Interface edits in a nanobody designed against a bacterial limonene-1,2-epoxide hydrolase domain protein

A helix-borne tryptophan, with leucines and a phenylalanine nearby, marked the site on the target, a bacterial limonene-1,2-epoxide hydrolase domain-containing protein. All structures and binding outcomes were computed, and none came from experiment.

Target sequence: MAEPVEDPETIIREFCASWPERSVDRFLDFFTEDAVYHNMPLEPVTGKNGIREVLNLFLPAQEIEAEVVHLAARGNLVFTERIDRFRFGDKRVALPCAGVFEIRDGKIAAWRDYFDLATWQRQTA

Starting nanobody sequence: EVQLVESGGGLVQAGGSLRLSCVASGITDDFYIMAWYRQPPGNERDWVATIFNDVTNYADSVKGRFTVSRDNAKNTLYLQMNSLEPEDTATYYCWDLLHSIWGQGTLVTVSS

The two are predicted to dock like this:
């Protein structure tokens, strides 16, 4: 008998809660092999190798947190409003972000994050 | 049109040092997201270091030995490699994530 598939909201709450572990392999376990990750100000990446390249920009931070402000799920879609928080030495980033997740077979098949890149630029200057 | 050209590779003995350069042309902004990657012979491409504006991060295998830096006046990204080991032998690539561009690579060979 197959294991029950967690609902999409639970999957995304667990994904966000995992950010402080700062584990690339743990993050990648949430994704399908062909997943598309798109930080909207940048180009999209496809597949776990492409996702790993983008994650190397952020996961080396000394502290990482996804503060989920609001979350709504409809079918396989999960919409989040978050504040993504990072610490790089003495610099702290608090980045407001809206994210859309598409879930397939209990994994993230698409992740689109909408945010203002200039806010990141100012906070890391 | 943005282009990246790596240089500074070569043959060096174990324990030696080498500095790689990645000259970017066609870039007009003050914000940058750039990285160094390397591909050992017959192996997959590996992440080495990232510079994200003024924040730097390194792979565990090179931490303490390699330093990334950027000279904005010259639009040049540097990788200073110290205490080189034969396992550092690879083609080194720079990557500009913001403009989605890779350089053509520069070969580093570390002999025992």
């Amino acid at each position: 008998m197959a294991e029950p598939v967690e609902d999409p909201e639970t999957i995304i709450r667990e994904f966000c809660a995992s950010w402080p572990e700062r584990s690339v392999d743990r993050f990648l376990d949430f994704f399908t092999e062909d997943a598309v990750y798109h930080n909207m100000p940048l180009e999209p990446v496809t597949g776990k190798n492409g996702i790993r390249e983008v994650l190397n920009l952020f996961l080396p931070a000394q502290e990482i947190e996804a503060e989920v402000v609001h979350l709504a799920a409809r079918g396989n879609l999960v919409f989040t409003e978050r504040i993504d928080r990072f610490r790089f030495g003495d610099k702290r980033v608090a980045l407001p972000c809206a994210g859309v997740f598409e879930i397939r077979d209990g994994k993230i098949a698409a992740w689109r994050d909408y945010f203002d890149l200039a806010t990141w630029q100012r906070q890391t200057a | 049109e943005v282009q990246l050209v790596e240089s500074g590779g070569g043959l060096v003995q174990a324990g030696g040092s080498l500095r790689l350069s990645c000259v970017a042309s066609g870039i007009t902004d003050d914000f940058y997201i750039m990285a160094w990657y390397r591909q050992p012979p017959g192996n997959e491409r590996d992440w080495v270091a990232t510079i994200f504006n003024d924040v730097t991060n390194y792979a565990d295998s090179v931490k303490g030995r390699f330093t990334v830096s950027r000279d904005n006046a010259k639009n040049t990204l540097y990788l200073q490699m110290n205490s080189l080991e034969p396992e550092d032998t690879a083609t080194y690539y720079c990557w500009d994530l913001l403009h989605s561009i890779w350089g053509q690579g520069t070969l580093v060979t570390v002999s025992s």

Residues were numbered sequentially along each chain, not by an antibody scheme. Every design was compared with the template, the best binder up to that point.

It was through leucine 97 to phenylalanine, in CDR3, that the binder was first modified, and its predicted affinity fell. The leucine had rested against target Leu42 and Leu57. The new design could not be placed reliably, perhaps because the ring was too bulky.

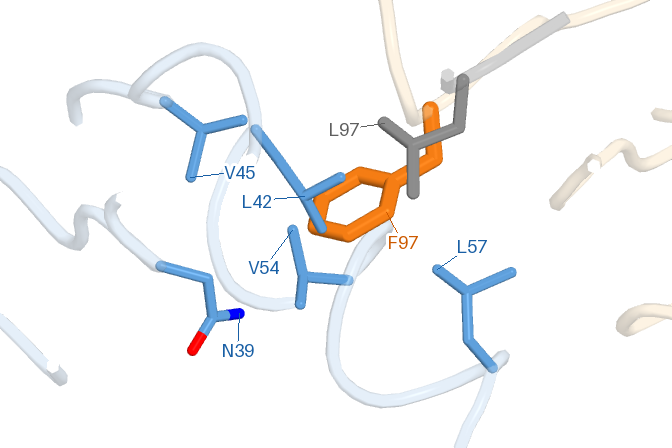
Leucine 97 to phenylalanine near target Leu42, Val54 and Leu57, with the old side chain gray, the new one orange and target residues blue. These views use one predicted model apiece and draw its polar contacts as dashes; the discussion ignores those that don't recur across predictions.

With phenylalanine 31 to valine, in CDR1, predicted binding deteriorated. The ring had covered target Leu117, Trp120 and Gln121, a span that valine probably could not reach. No dependable pose emerged.

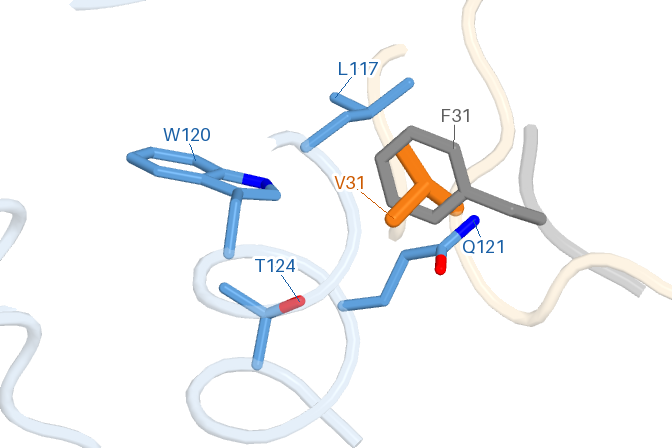
Phenylalanine 31 to valine near target Leu117, Trp120 and Gln121.

Isoleucine 33 to histidine, also in CDR1, was expected to weaken binding. The isoleucine had touched target Leu57, a plausibly poor partner for a polar ring, although the new pose was too uncertain to confirm this.

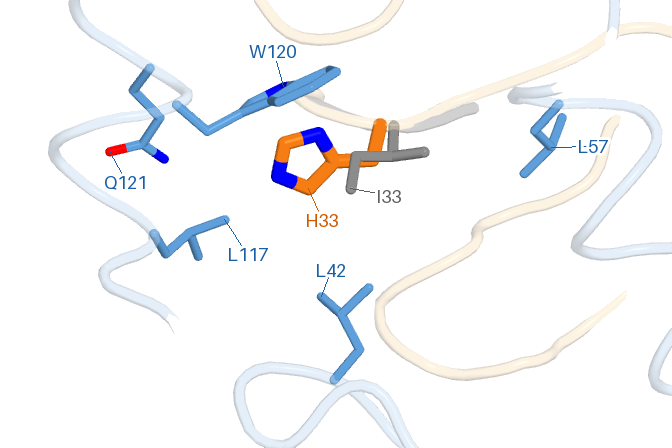
Isoleucine 33 to histidine near target Leu42, Leu57 and Trp120.

For this binder, leucine 97 to glutamate greatly hindered modelled binding. The complex was poorly defined, but burying a charge against target Leu42 and Leu57 would likely be costly.

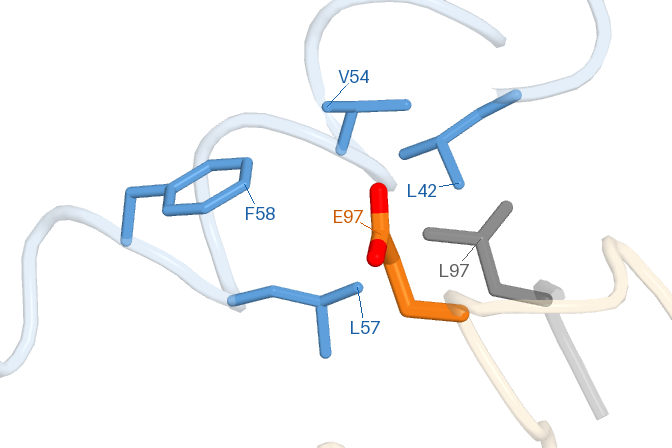
Leucine 97 to glutamate near target Leu42, Val54, Leu57 and Phe58.

For asparagine 53 to lysine, in CDR2, the predicted outcome was a large loss of affinity. The asparagine had hydrogen-bonded to the backbone of target Gln121 and to Thr124. Long, charged lysine presumably could not reproduce that arrangement, and no reliable pose was found.

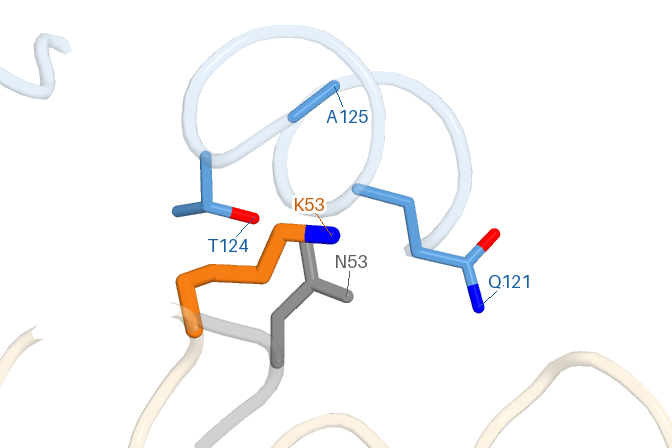
Asparagine 53 to lysine near target Gln121, Thr124 and Ala125.

With tryptophan 95 to methionine, in CDR3, the binder's predicted hold was essentially unchanged. Packing on target Glu53 disappeared, as did contacts from binder Phe31 to target Trp120 and binder Leu97 to target Leu42. These losses did not explain the neutral result. The starting sequence remained the template.

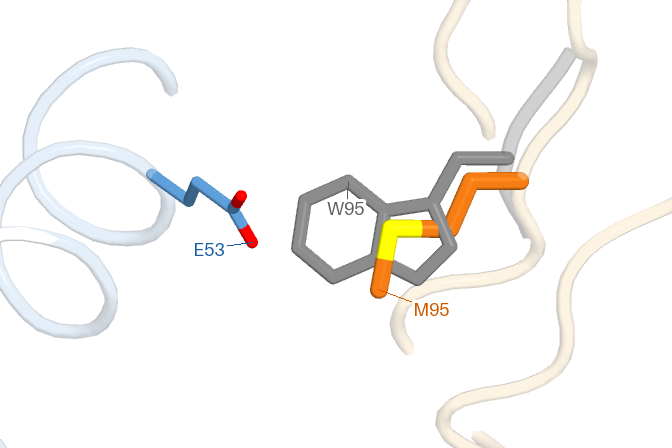
Tryptophan 95 to methionine near target Glu53.

Through phenylalanine 52 to methionine in CDR2, with leucine 98 to valine and serine 100 to asparagine in CDR3, predicted affinity rose sharply. The phenylalanine had met only target Trp120, whereas flexible methionine also reached Phe58 and Phe88. Where the leucine had grazed the target, valine packed on Leu42 and made a backbone-to-backbone hydrogen bond with Glu43. Asparagine replaced the serine's contact with target Glu43 by a hydrogen bond to the Pro44 backbone. Binder Asp54 also gained a backbone bond with target Thr124. No single edit could be credited, and all three entered the template.

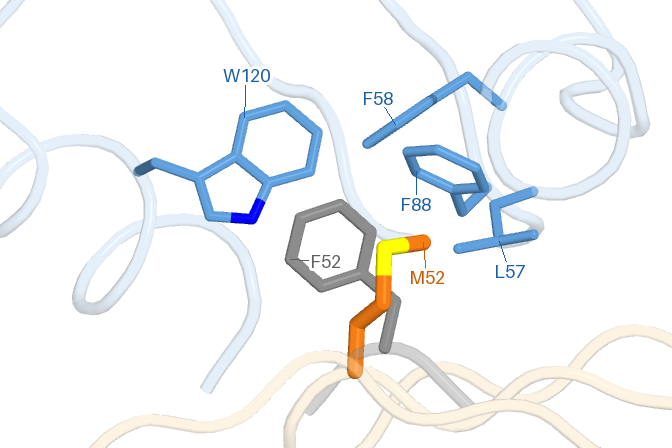
Phenylalanine 52 to methionine near target Leu57, Phe58, Phe88 and Trp120.

With aspartate 54 to glycine, in CDR2, predicted binding improved. The backbone bond with target Thr124 survived, while packing on Ala125 was lost. Glycine may have eased the loop's turn, though the contacts alone did not account for the gain. The edit was carried forward.

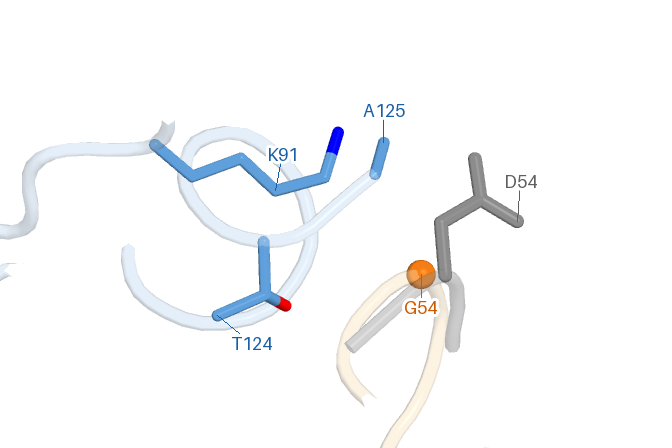
Aspartate 54 to glycine near target Lys91, Thr124 and Ala125.

Asparagine 53 to serine, valine 98 to isoleucine and asparagine 100 to glutamate were together expected to weaken binding greatly. Serine lost the bonds to target Gln121 and Thr124, and isoleucine kept Leu42 but lost the Glu43 backbone bond. Glutamate gave up the bond to target Pro44 and lay against like-charged Glu43. The combined loss of hydrogen bonds was a likely cause.

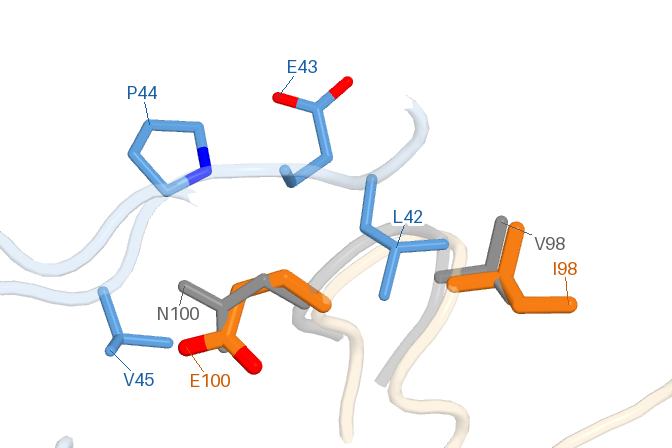
Asparagine 100 to glutamate and valine 98 to isoleucine near target Leu42, Glu43 and Pro44.

Aspartate 29 to glutamate, in CDR1, was about neutral for modelled binding and was not retained. Neither acidic side chain made lasting contact with the target.

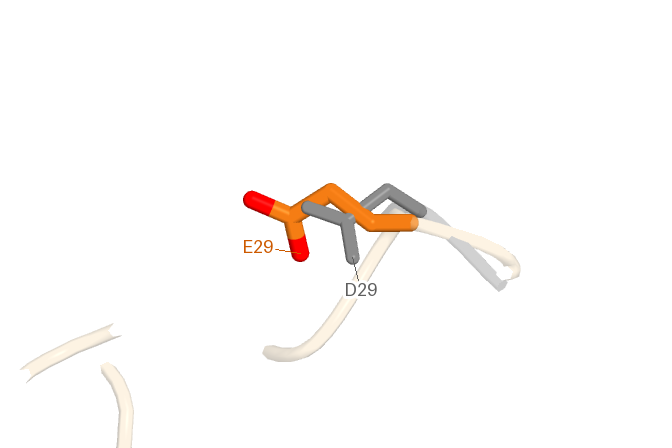
Aspartate 29 to glutamate, with no target residue close enough to be drawn.

For leucine 97 to alanine, the predicted outcome was a gain of affinity. In this template the leucine had contacted target Leu42, Val54, Leu57 and Phe58, whereas alanine only brushed the surface. Binder Ile33 gained contacts with target Leu42 and Leu57, and binder Met52 with Leu57, while binder Ala35 and Tyr37 lost some. A small side chain may have let neighbors settle closer, consistent with the earlier phenylalanine result. This design became the template.

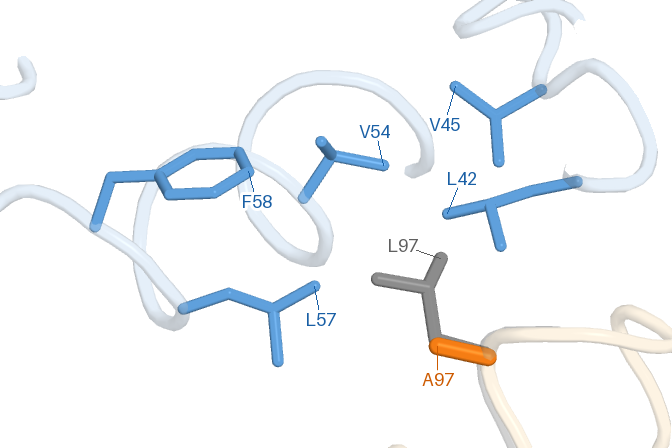
Leucine 97 to alanine near target Leu42, Val54, Leu57 and Phe58.

With isoleucine 33 to threonine, methionine 52 to valine and, also in CDR2, asparagine 57 to threonine, the predicted hold loosened. Position 33 lost target Leu42 and position 52 lost Phe88, while position 57 added Phe88 to its Pro60 contact. Binder Phe31 also left target Trp120. Thinner hydrophobic packing may have outweighed new hydrogen bonds elsewhere, but the edits were not separated.

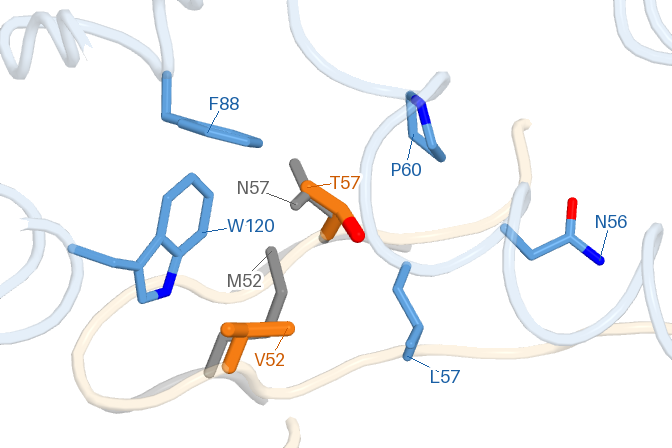
Methionine 52 to valine and asparagine 57 to threonine near target Leu57, Pro60, Phe88 and Trp120.

Through phenylalanine 31 to leucine, asparagine 53 to glycine and asparagine 57 to threonine, the binder was modified again, and predicted affinity held roughly steady. Leucine lost the ring's contacts, glycine only skimmed target Thr124, and threonine again reached Phe88. Binder Tyr32 formed hydrogen bonds to the target's Gln121 backbone and Thr124, possibly standing in for the asparagine at 53. The template was kept.

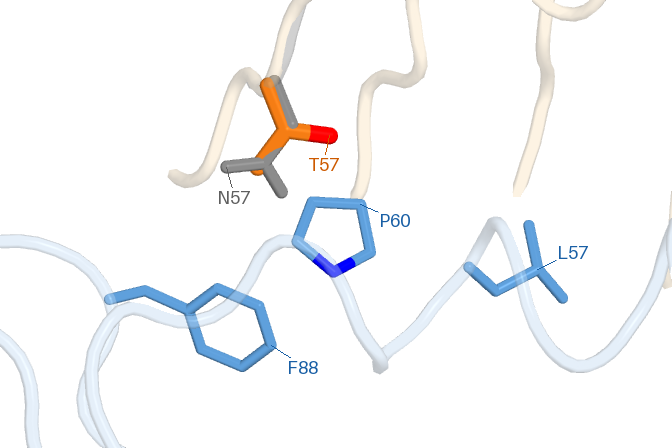
Asparagine 57 to threonine near target Leu57, Pro60 and Phe88.

With asparagine 53 to threonine alone, predicted binding deteriorated. Threonine bonded to target Thr124 through its backbone but missed Gln121, and binder Gly54 traded its bond with target Thr124 for one with Lys91. The shorter side chain apparently could not bridge the end of the helix as the amide had.

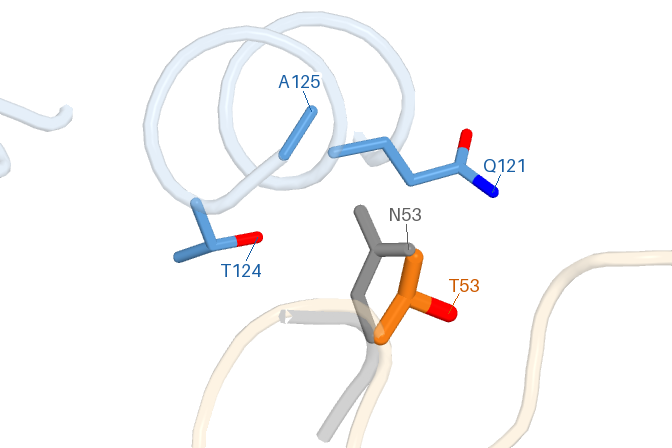
Asparagine 53 to threonine near target Gln121, Thr124 and Ala125.

Isoleucine 33 to asparagine was expected to weaken binding. Packing on target Leu42 and Leu57 gave way to glancing contacts, and binder Phe31 lost target Leu117 and Trp120. As with histidine and threonine, a more polar residue seemed ill suited to this greasy patch.

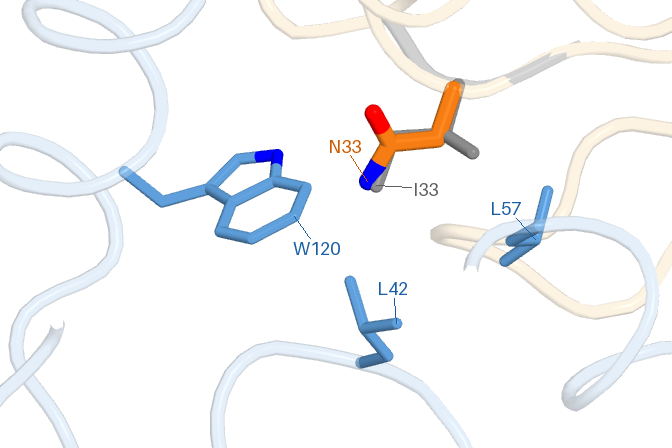
Isoleucine 33 to asparagine near target Leu42, Leu57 and Trp120.

Glycine 54 to arginine and valine 55 to methionine in CDR2, with asparagine 100 to alanine, greatly hindered modelled binding. Position 54 lost its backbone bond with target Thr124 and placed a positive charge near Lys91, which methionine also touched alongside the valine's former partners, Phe88 and Thr124. Alanine lost the bond to target Pro44, and binder Asn53 lost its hold on target Gln121 and Thr124. Repulsion and lost hydrogen bonds may both have contributed.

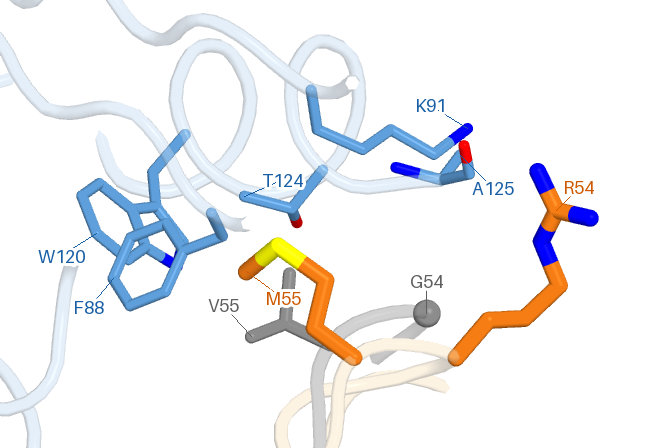
Valine 55 to methionine and glycine 54 to arginine near target Phe88, Lys91 and Thr124.

The best design overall carried phenylalanine 52 to methionine, aspartate 54 to glycine, leucine 97 to alanine, leucine 98 to valine and serine 100 to asparagine. It was predicted to bind far better than the starting nanobody, with a confidently modelled interface.

Final nanobody sequence: EVQLVESGGGLVQAGGSLRLSCVASGITDDFYIMAWYRQPPGNERDWVATIMNGVTNYADSVKGRFTVSRDNAKNTLYLQMNSLEPEDTATYYCWDAVHNIWGQGTLVTVSS

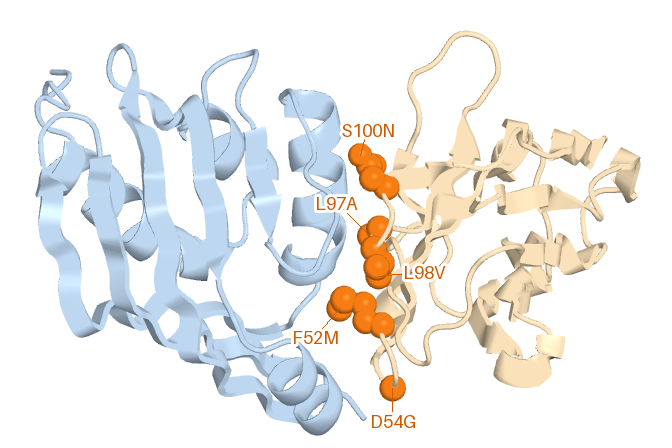
The whole final complex, with the target pale blue, the binder pale orange and side chains that differ from the start as orange spheres.

The predictions favored hydrophobic coverage of target Leu42, Leu57, Phe88 and Trp120, supplied by an aromatic ring at binder position 31, isoleucine at 33 and a flexible methionine at 52, with a small alanine at 97. They also favored hydrogen bonds on either side: binder Asn53 and Gly54 at the target's Gln121 and Thr124, and binder Val98 and Asn100 along the backbone of target Glu43 and Pro44. Support for Met52, Val98 and Asn100 came only from combined edits, and Phe31 and Asn53 could be replaced together in one design where binder Tyr32 engaged the helix. The predictions disfavored polar residues at 33, bulk or charge at 97, and lysine or threonine at 53. Less certainly, they argued against placing like charges beside target Glu43 or Lys91.